# A nanobody against a site-specific DNA methylase

An arginine on a helix of the target, a site-specific DNA methylase from Actinomycetota, offers a binder both a hydrocarbon stem to pack against and a charged tip that donates hydrogen bonds. Beyond it runs a largely nonpolar surface. The binder here is a nanobody of 123 residues, numbered sequentially along the chain rather than by an antibody scheme. None of these designs has been made or assayed; structures and outcomes alike are computed.

Target sequence, possibly a single domain of the enzyme: MAKGPRISLTERNNSMTAPRFLTLSDVAEELQVSLSQVRALVRSGELPAIQIGGRNQWRIERSRFEEYITERHEQTLEAIASGKLTAKAKAE

Starting nanobody: QVQLVESGGGLVQAGGSLRLSCAASGRTSIIQVSGWFRQAPGKERESVAAIITSSGSTHYADSVKGRFTISRDNSKNTVYLQMNSLKPEDTAVYYCAAIRIRYTAALELDVYWGQGTQVTVSS

A model of the two together, with the target as the first chain:
């Protein structure tokens, strides 16, 4: 079974960009949060997900995940720019 | 969970330059946004500049645009503020901030502050 040499490496880089769909565990790993936190985001509708098969079989489209991340970054910059950071932040 | 140490402050004449550094230690992988804030005597703390760790996108207060540049060395977990063309009104204690997005249903942020470094610009 031959591994593709140089063409495989180029095609792997292009085709091995992040998977189109993420599991809840994939999201938890990328966000560095617990699986229960990811379930809460899905349950609240904050992170759009599609259910496949039985219960707890969720998938998140990568484009939706990236949009969520971008939105959170923008909201944070707005909080900083508007001076609302102190009203929302509770550091330990 | 995250500790920040600022350095590089001091006394400088108007028109001069300073470079502030903010070294982060501890659980630095959770930091998504870093920023510089300042507080002059008798005034409220105000934002100066911010940078998103993953994209490098920046934001600046209008009063510092074109004079200050925020940057980050991800390999060193260090954020810099290059301050050029300094004016007496830039005199303040400068604070580094690191921000974790908690990814809850609402926008909830954990903010970690440094102890501050004094910048004094003499005329």
């Amino acid at each position: 079974m031959a591994k593709g040499p140089r063409i495989s490496l180029t095609e792997r880089n292009n085709s091995m960009t992040a998977p189109r769909f993420l599991t809840l565990s994939d999201v938890a790993e990328e966000l560095q949060v617990s699986l229960s936190q990811v379930r809460a985001l899905v349950r609240s509708g904050e992170l759009p997900a599609i259910q496949i098969g039985g219960r707890n079989q969720w998938r998140i489209e990568r484009s939706r995940f990236e949009e969520y991340i971008t939105e959170r970054h923008e909201q944070t910059l707005e909080a900083i720019a508007s001076g609302k950071l102190t009203a929302k932040a509770k550091a330990e | 969970q995250v500790q920040l140490v600022e350095s590089g402050g001091g006394l400088v004449q108007a028109g001069g330059s300073l470079r502030l550094s903010c070294a982060a230690s501890g659980r630095t992988s959770i930091i998504q946004v870093s920023g510089w804030f300042r507080q002059a005597p008798g005034k409220e703390r105000e934002s100066v500049a911010a940078i998103i760790t993953s994209s490098g996108s920046t934001h600046y207060a209008d009063s510092v645009k074109g004079r200050f540049t925020i940057s980050r060395d991800n390999s060193k977990n260090t954020v810099y503020l290059q301050m050029n063309s300094l004016k007496p009104e830039d005199t303040a204690v400068y604070y580094c901030a690191a921000i974790r997005i908690r990814y809850t249903a609402a926008l909830e942020l954990d903010v970690y502050w440094g102890q501050g470094t004094q910048v004094t610009v003499s005329s």

At the outset, the binder's CDR3 loop surrounds that arginine, Arg72, with the side chains of Ile101 and Tyr103 and the backbone of Thr104 and Ala106. Binder Val33 rests on target Thr76, binder Ile52 on target His73 and Leu77, and framework Phe37 on target Ile80 and Leu85. Each step edits the template, meaning the best design so far, and all edits are in the binder.

1. Ser29→His in CDR1 and Asp110→Glu in CDR3 are together predicted to be strongly detrimental to binding. The original residues only graze target Gln32 and Lys90, respectively. The variant cannot be placed reliably on the target, and such faint contacts do not explain so large a loss. Both edits are dropped.

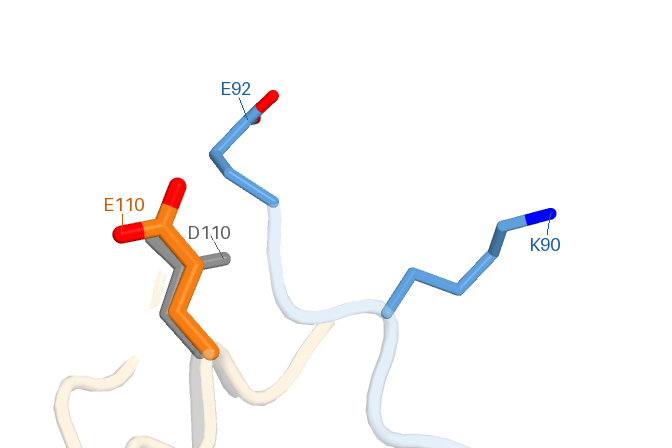
Asp110→Glu, overlaid on the template's pose, with the old side chain gray, the new one orange and target Lys90 and Glu92 blue. Dashes in these pictures mark polar contacts in a single prediction; some don't hold up in repeat predictions, and the text doesn't count them.

2. For the CDR3 variant Arg102→Ser with Ala105→Thr, the computed verdict is an impaired binder. Arg102 brushes target Gln37, whereas Ser102 hydrogen-bonds through its backbone to target Arg72. Thr105 remains lightly in touch with target Ser44 and Glu46, and binder Ile101 gains packing on target Thr76. These apparent gains leave the decline unexplained, and the template stands.

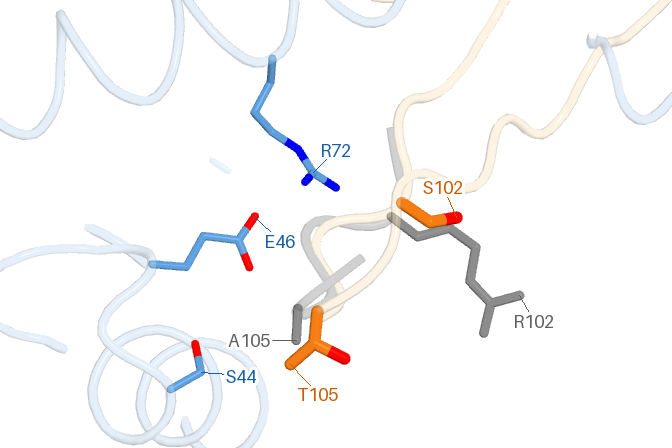
Arg102→Ser and Ala105→Thr, with target Ser44, Glu46 and Arg72.

3. Carrying Val33→Ala in CDR1 and Ile101→Val in CDR3, the modelled complex appears less stable than the template's. Alanine scarcely reaches target Thr76, which valine covered, and residue 101 moves from target Arg72 to Thr76. Both edits remove carbon, so thinner nonpolar packing is a plausible cause, though their shares cannot be separated. Neither is kept.

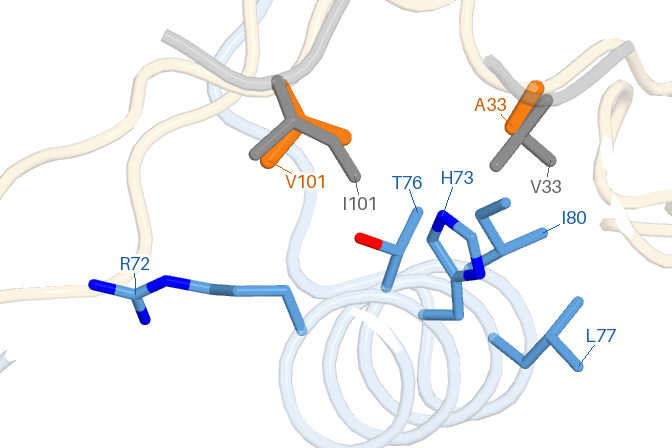
Val33→Ala and Ile101→Val, with target Arg72, His73, Thr76, Leu77 and Ile80.

4. With Ala105→Tyr and Ala106→Glu in CDR3, predicted affinity probably sinks below the template's. Ala105 lies loosely among target Leu41, Ser44, Glu46 and Arg72, while the backbone of Ala106 bonds to that arginine. No dependable pose emerges for the variant. The larger side chains may crowd this turn of the loop, and the alanines stay.

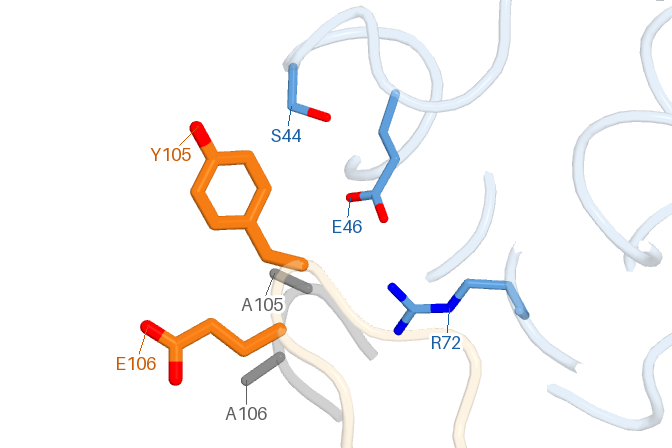
Ala105→Tyr and Ala106→Glu, beside target Ser44, Glu46 and Arg72.

5. For binding to the target, Ile31→Thr in CDR1 with Ala106→Ser in CDR3 is predicted to be beneficial. Binder residue 31 has no lasting target contact in either form. Ser106 only skims target Arg72, whose backbone hydrogen-bond partner is now binder Ala105 instead, and binder Leu109 gains packing on target Leu85. A small resettling of CDR3 may account for the gain, but neither edit is isolated. Both enter the template.

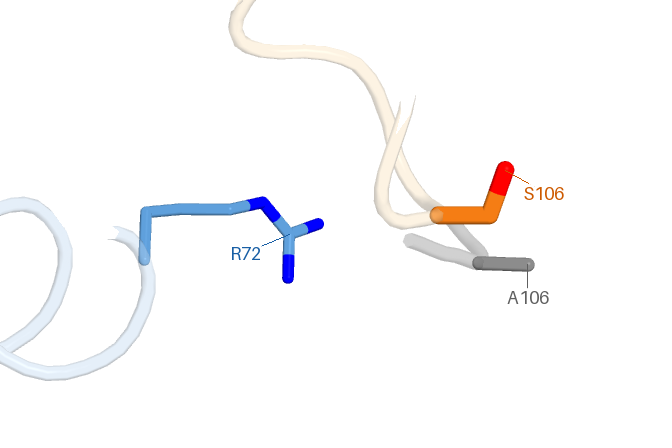
Ala106→Ser, beside target Arg72.

6. Arg102→Phe with Tyr103→Ala, both in CDR3, gives what is predicted to be an impaired binder. Tyr103 lies against target Leu31, Tyr68, Ile69 and Arg72, whereas alanine merely brushes target Gln37. Phe102 takes over much of that patch and removes a positive charge near target Lys90. However, the pose shifts: binder Ile101 gains a backbone bond to target Arg72, but Thr104 and Ala105 lose theirs, and binder Leu107 leaves target Gln75. Moving the ring along the chain seems to put the loop out of register. The pair is discarded.

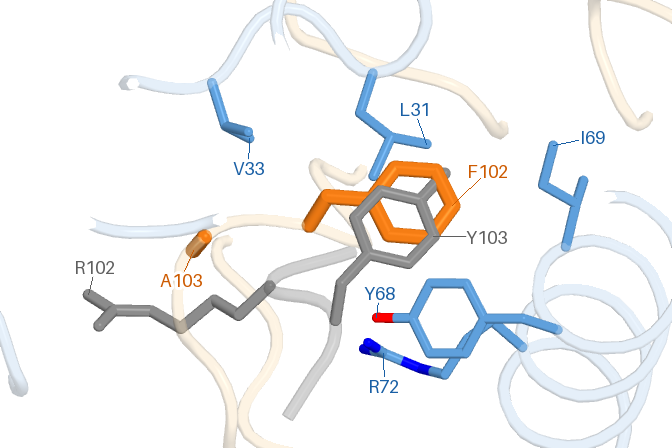
Arg102→Phe and Tyr103→Ala, with the old binder overlaid on the new pose, near target Leu31, Val33, Tyr68, Ile69 and Arg72.

7. With Val111→Leu in CDR3, the computed complex appears about as stable as the template's. Either side chain rests on target Leu85, suggesting room for a slightly longer aliphatic group. Binder Ile99 loses its contact with that leucine, and binder Ala105 its bond to target Arg72, at no evident net cost. Valine is retained.

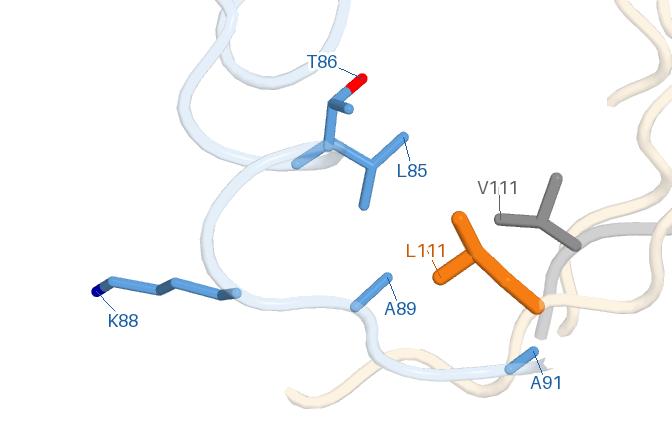
Val111→Leu, with target Leu85, Thr86, Lys88, Ala89 and Ala91.

8. The Ala50→Phe variant's expected affinity probably falls below the template's. This CDR2 position meets target Ile80 in both forms. With the ring present, however, binder Ser47 loses its hydrogen bond to the Ile80 backbone, and binder Val33 and His59 part from target Thr76 and Ala81, respectively. The extra bulk probably props the surfaces apart, and alanine stays.

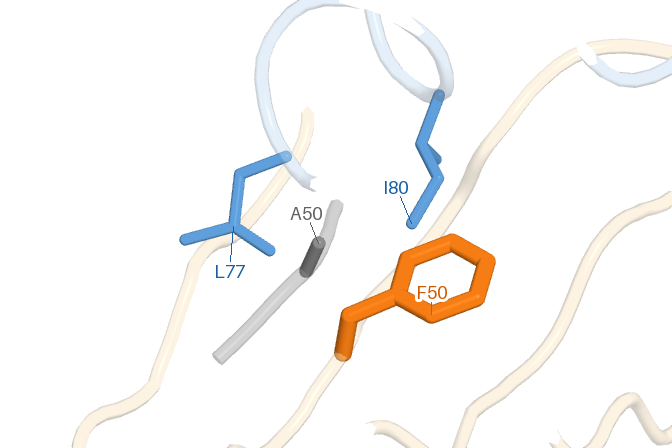
Ala50→Phe, with target Leu77 and Ile80.

9. Asp110→Tyr with Tyr112→Arg, at the end of CDR3, is computed to be severely detrimental. Asp110 makes only glancing contact with target Lys90, and Tyr112 has no steady partner. The variant yields no trustworthy pose. A more positive loop near that lysine, or a changed loop shape, could be responsible, but the contacts cannot decide. The template is unchanged.

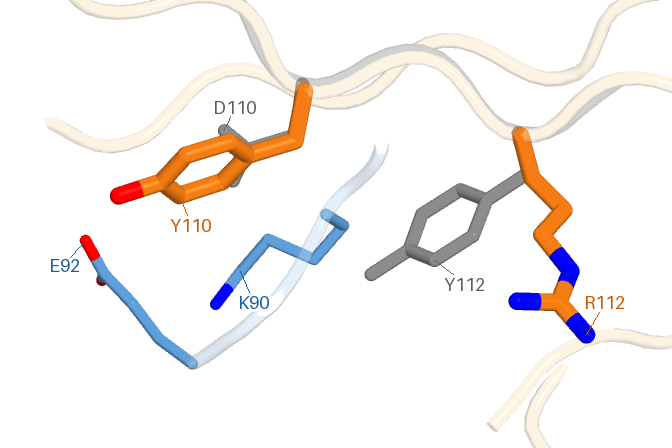
Asp110→Tyr and Tyr112→Arg, overlaid on the template's pose, with target Lys90 and Glu92.

10. For Ser57→Arg in CDR2, the predicted verdict is an improved binder. Serine makes no sustained contact, whereas arginine forms a salt bridge with target Glu74 and lies against target Leu77. Its long stem and positive tip appear well matched to an acid beside a nonpolar residue. The gain belongs to this single edit, which joins the template.

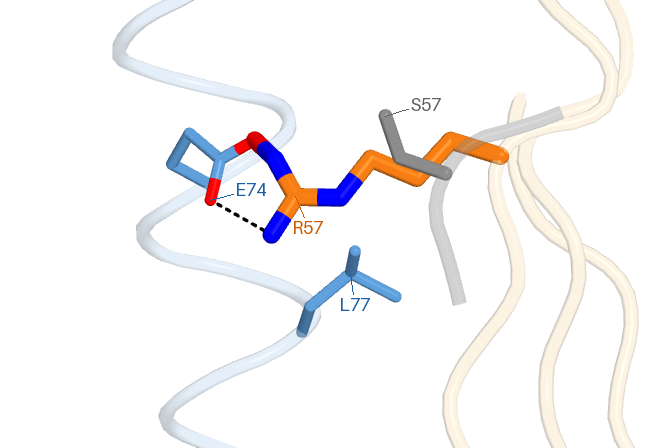
Ser57→Arg, with target Glu74 and Leu77.

11. Carrying Ile99→Met and Tyr103→Phe in CDR3, the modelled complex looks less stable than the template's. Met99 keeps target Ile80 but gives up Leu85. Phe103 holds target Leu31, Tyr68 and Ile69 and also reaches target Val33 and Arg72. Elsewhere, binder Arg100 bonds to the backbone of target Gln32, but binder Val33, Phe37 and Arg57 lose packing on target Thr76, Ile80 and Leu77, respectively. This loosening along the helix may outweigh the gains. The pair is not adopted.

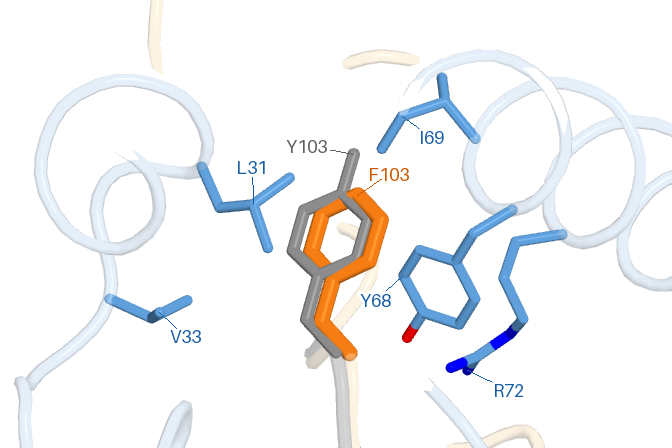
Tyr103→Phe, with target Leu31, Val33, Tyr68, Ile69 and Arg72.

12. With Val33→Pro in CDR1 and Arg57→Ser in CDR2, predicted affinity probably drops far below the template's. The edits remove the valine that covers target Thr76 and the arginine that engages target Glu74 and Leu77, and no convincing pose remains. Reversing step 10 presumably explains part of the loss, while proline, which lacks a backbone amide hydrogen, may also disturb the fold. Neither edit is kept.

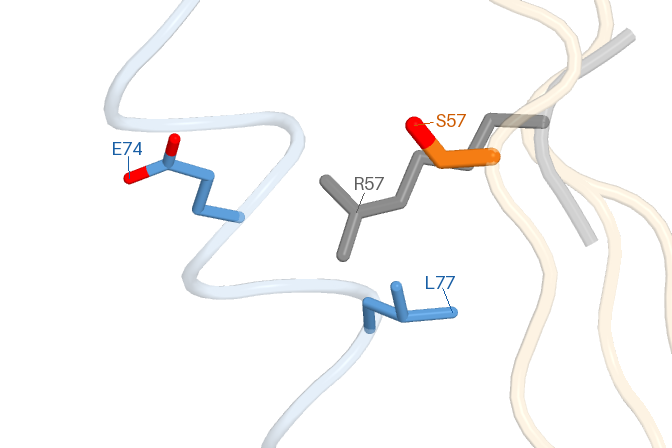
Arg57→Ser, with target Glu74 and Leu77.

13. For binding to the target, Ile52→Phe in CDR2 is predicted to be detrimental. Both side chains sit on target His73 and Leu77. Binder His59 gains contact with that leucine, but binder Val33 comes away from target Thr76. As at position 50, a ring seems to keep its own contacts at a neighbour's expense. Isoleucine remains.

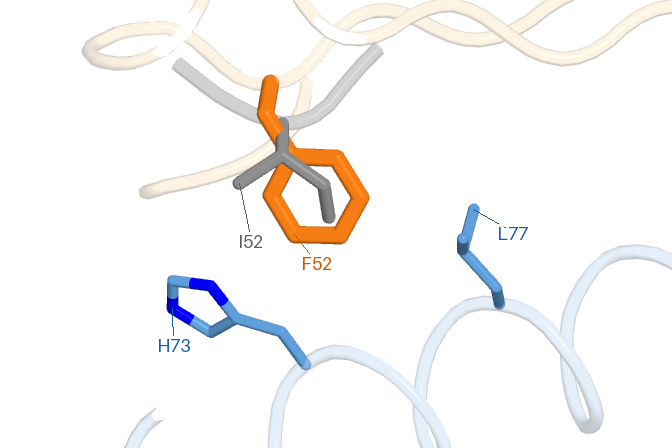
Ile52→Phe, with target His73 and Leu77.

14. Ala105→Thr with Ser106→Pro, in CDR3, is computed to give a roughly equivalent binder. In the current template, both positions hydrogen-bond to target Arg72 through their backbones. Thr105 still bonds to the arginine and adds packing on target Glu46, while Pro106 disengages and binder Phe37 leaves target Ile80. Gains and losses may cancel, and the template stays as it is.

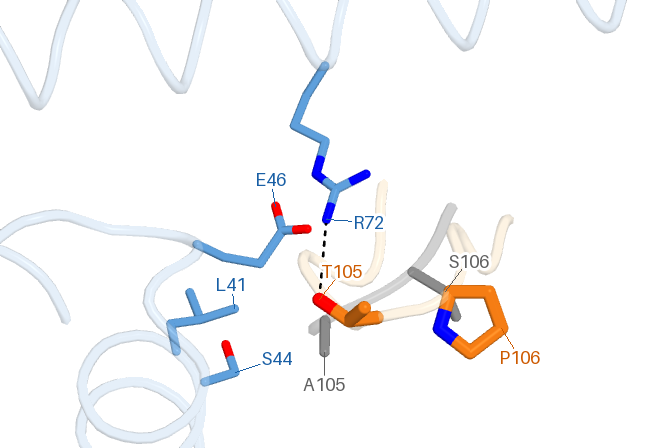
Ala105→Thr and Ser106→Pro, with target Leu41, Ser44, Glu46 and Arg72.

15. Carrying Gln32→Asp in CDR1 and Tyr103→Phe in CDR3, the predicted complex appears more stable than the template's. Binder residue 32 gives up a faint contact with target His73. Phe103 keeps target Leu31 and Tyr68, exchanges Ile69 for Arg72, and bonds through its backbone to target Gln37. Binder Arg100 now hydrogen-bonds to the backbone of target Leu31 and Gln32, and binder Ile30 settles against that glutamine. Phe103 also featured in the unfavorable pair of step 11, so it cannot take the credit alone. Both edits are carried forward.

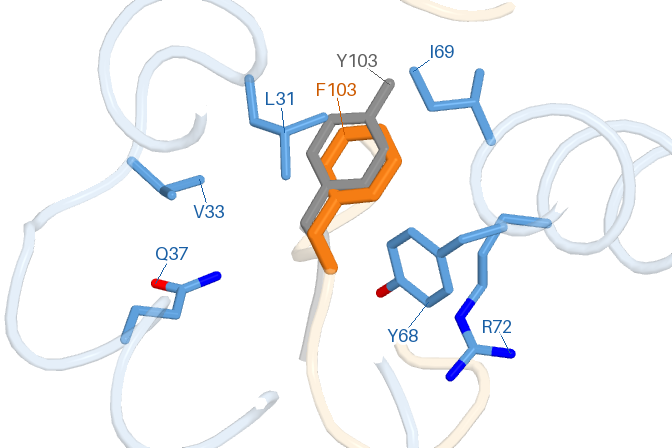
Tyr103→Phe, with target Leu31, Val33, Gln37, Tyr68, Ile69 and Arg72.

16. With Val33→Asn in CDR1 and His59→Tyr in CDR2, computed affinity probably sinks far below the template's. Asn33 only grazes target His73 and Thr76, losing valine's packing on the threonine. Tyr59 keeps target Ala81 and adds Ile80, but binder Phe37 loses that isoleucine, and binder Arg100 loses its bonds to the target backbone. A polar amide may suit position 33 poorly, or the tyrosine may displace its neighbours. Both edits are dropped.

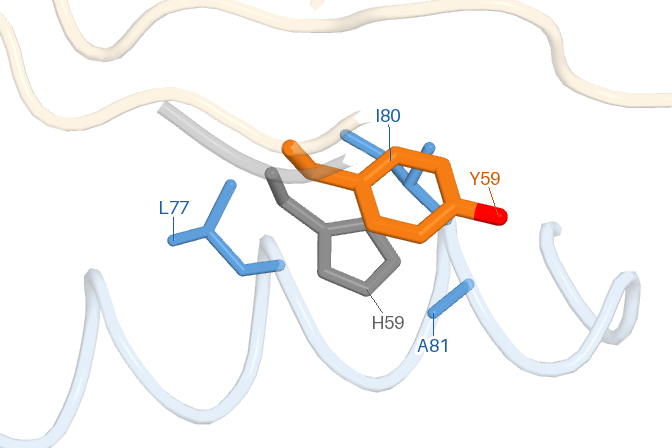
His59→Tyr, with target Leu77, Ile80 and Ala81.

The best design overall comes from step 15 and is predicted to bind far better than the starting nanobody, although confidence in its modelled interface is only moderate. It carries Ile31→Thr, Gln32→Asp, Ser57→Arg, Tyr103→Phe and Ala106→Ser.

Final sequence: QVQLVESGGGLVQAGGSLRLSCAASGRTSITDVSGWFRQAPGKERESVAAIITSSGRTHYADSVKGRFTISRDNSKNTVYLQMNSLKPEDTAVYYCAAIRIRFTASLELDVYWGQGTQVTVSS

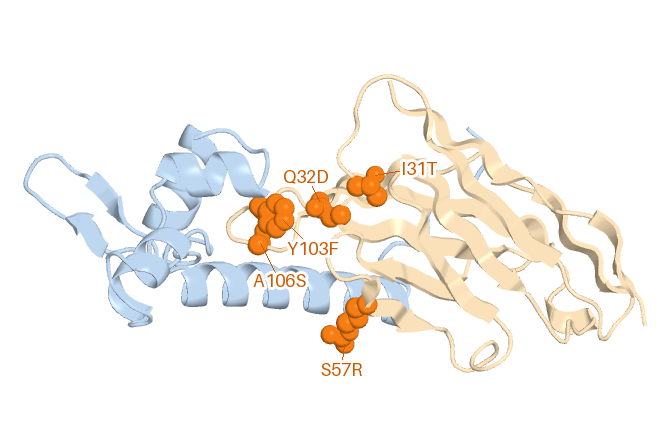
The whole final complex, with the target pale blue, the binder pale orange and the side chains that differ from the start as orange spheres.

Against this target, the predictions favor a CDR3 that presents the backbone of residues 104 to 106 to target Arg72, with an aromatic ring at 103 against target Leu31 and Tyr68, and with binder Arg100 reaching the target backbone. Along the helix and just beyond, they favor branched aliphatic side chains: binder Val33 on target Thr76, binder Ile52 on target His73 and Leu77, binder Ile99 on target Ile80 and Leu85, and valine or leucine at 111 on that same leucine. Framework Phe37 and Ser47 complete the cover of target Ile80. Arginine at binder position 57, paired with target Glu74, is the one improvement traced to a single edit.

The predictions disfavor bulky rings at binder positions 50 and 52. Less certainly, because the edits came in pairs, they also disfavor replacing binder Val33 or Asp110, moving the ring from 103 to 102, and placing large side chains at both 105 and 106. A new contact appears most useful when it leaves the existing packing along the target helix intact.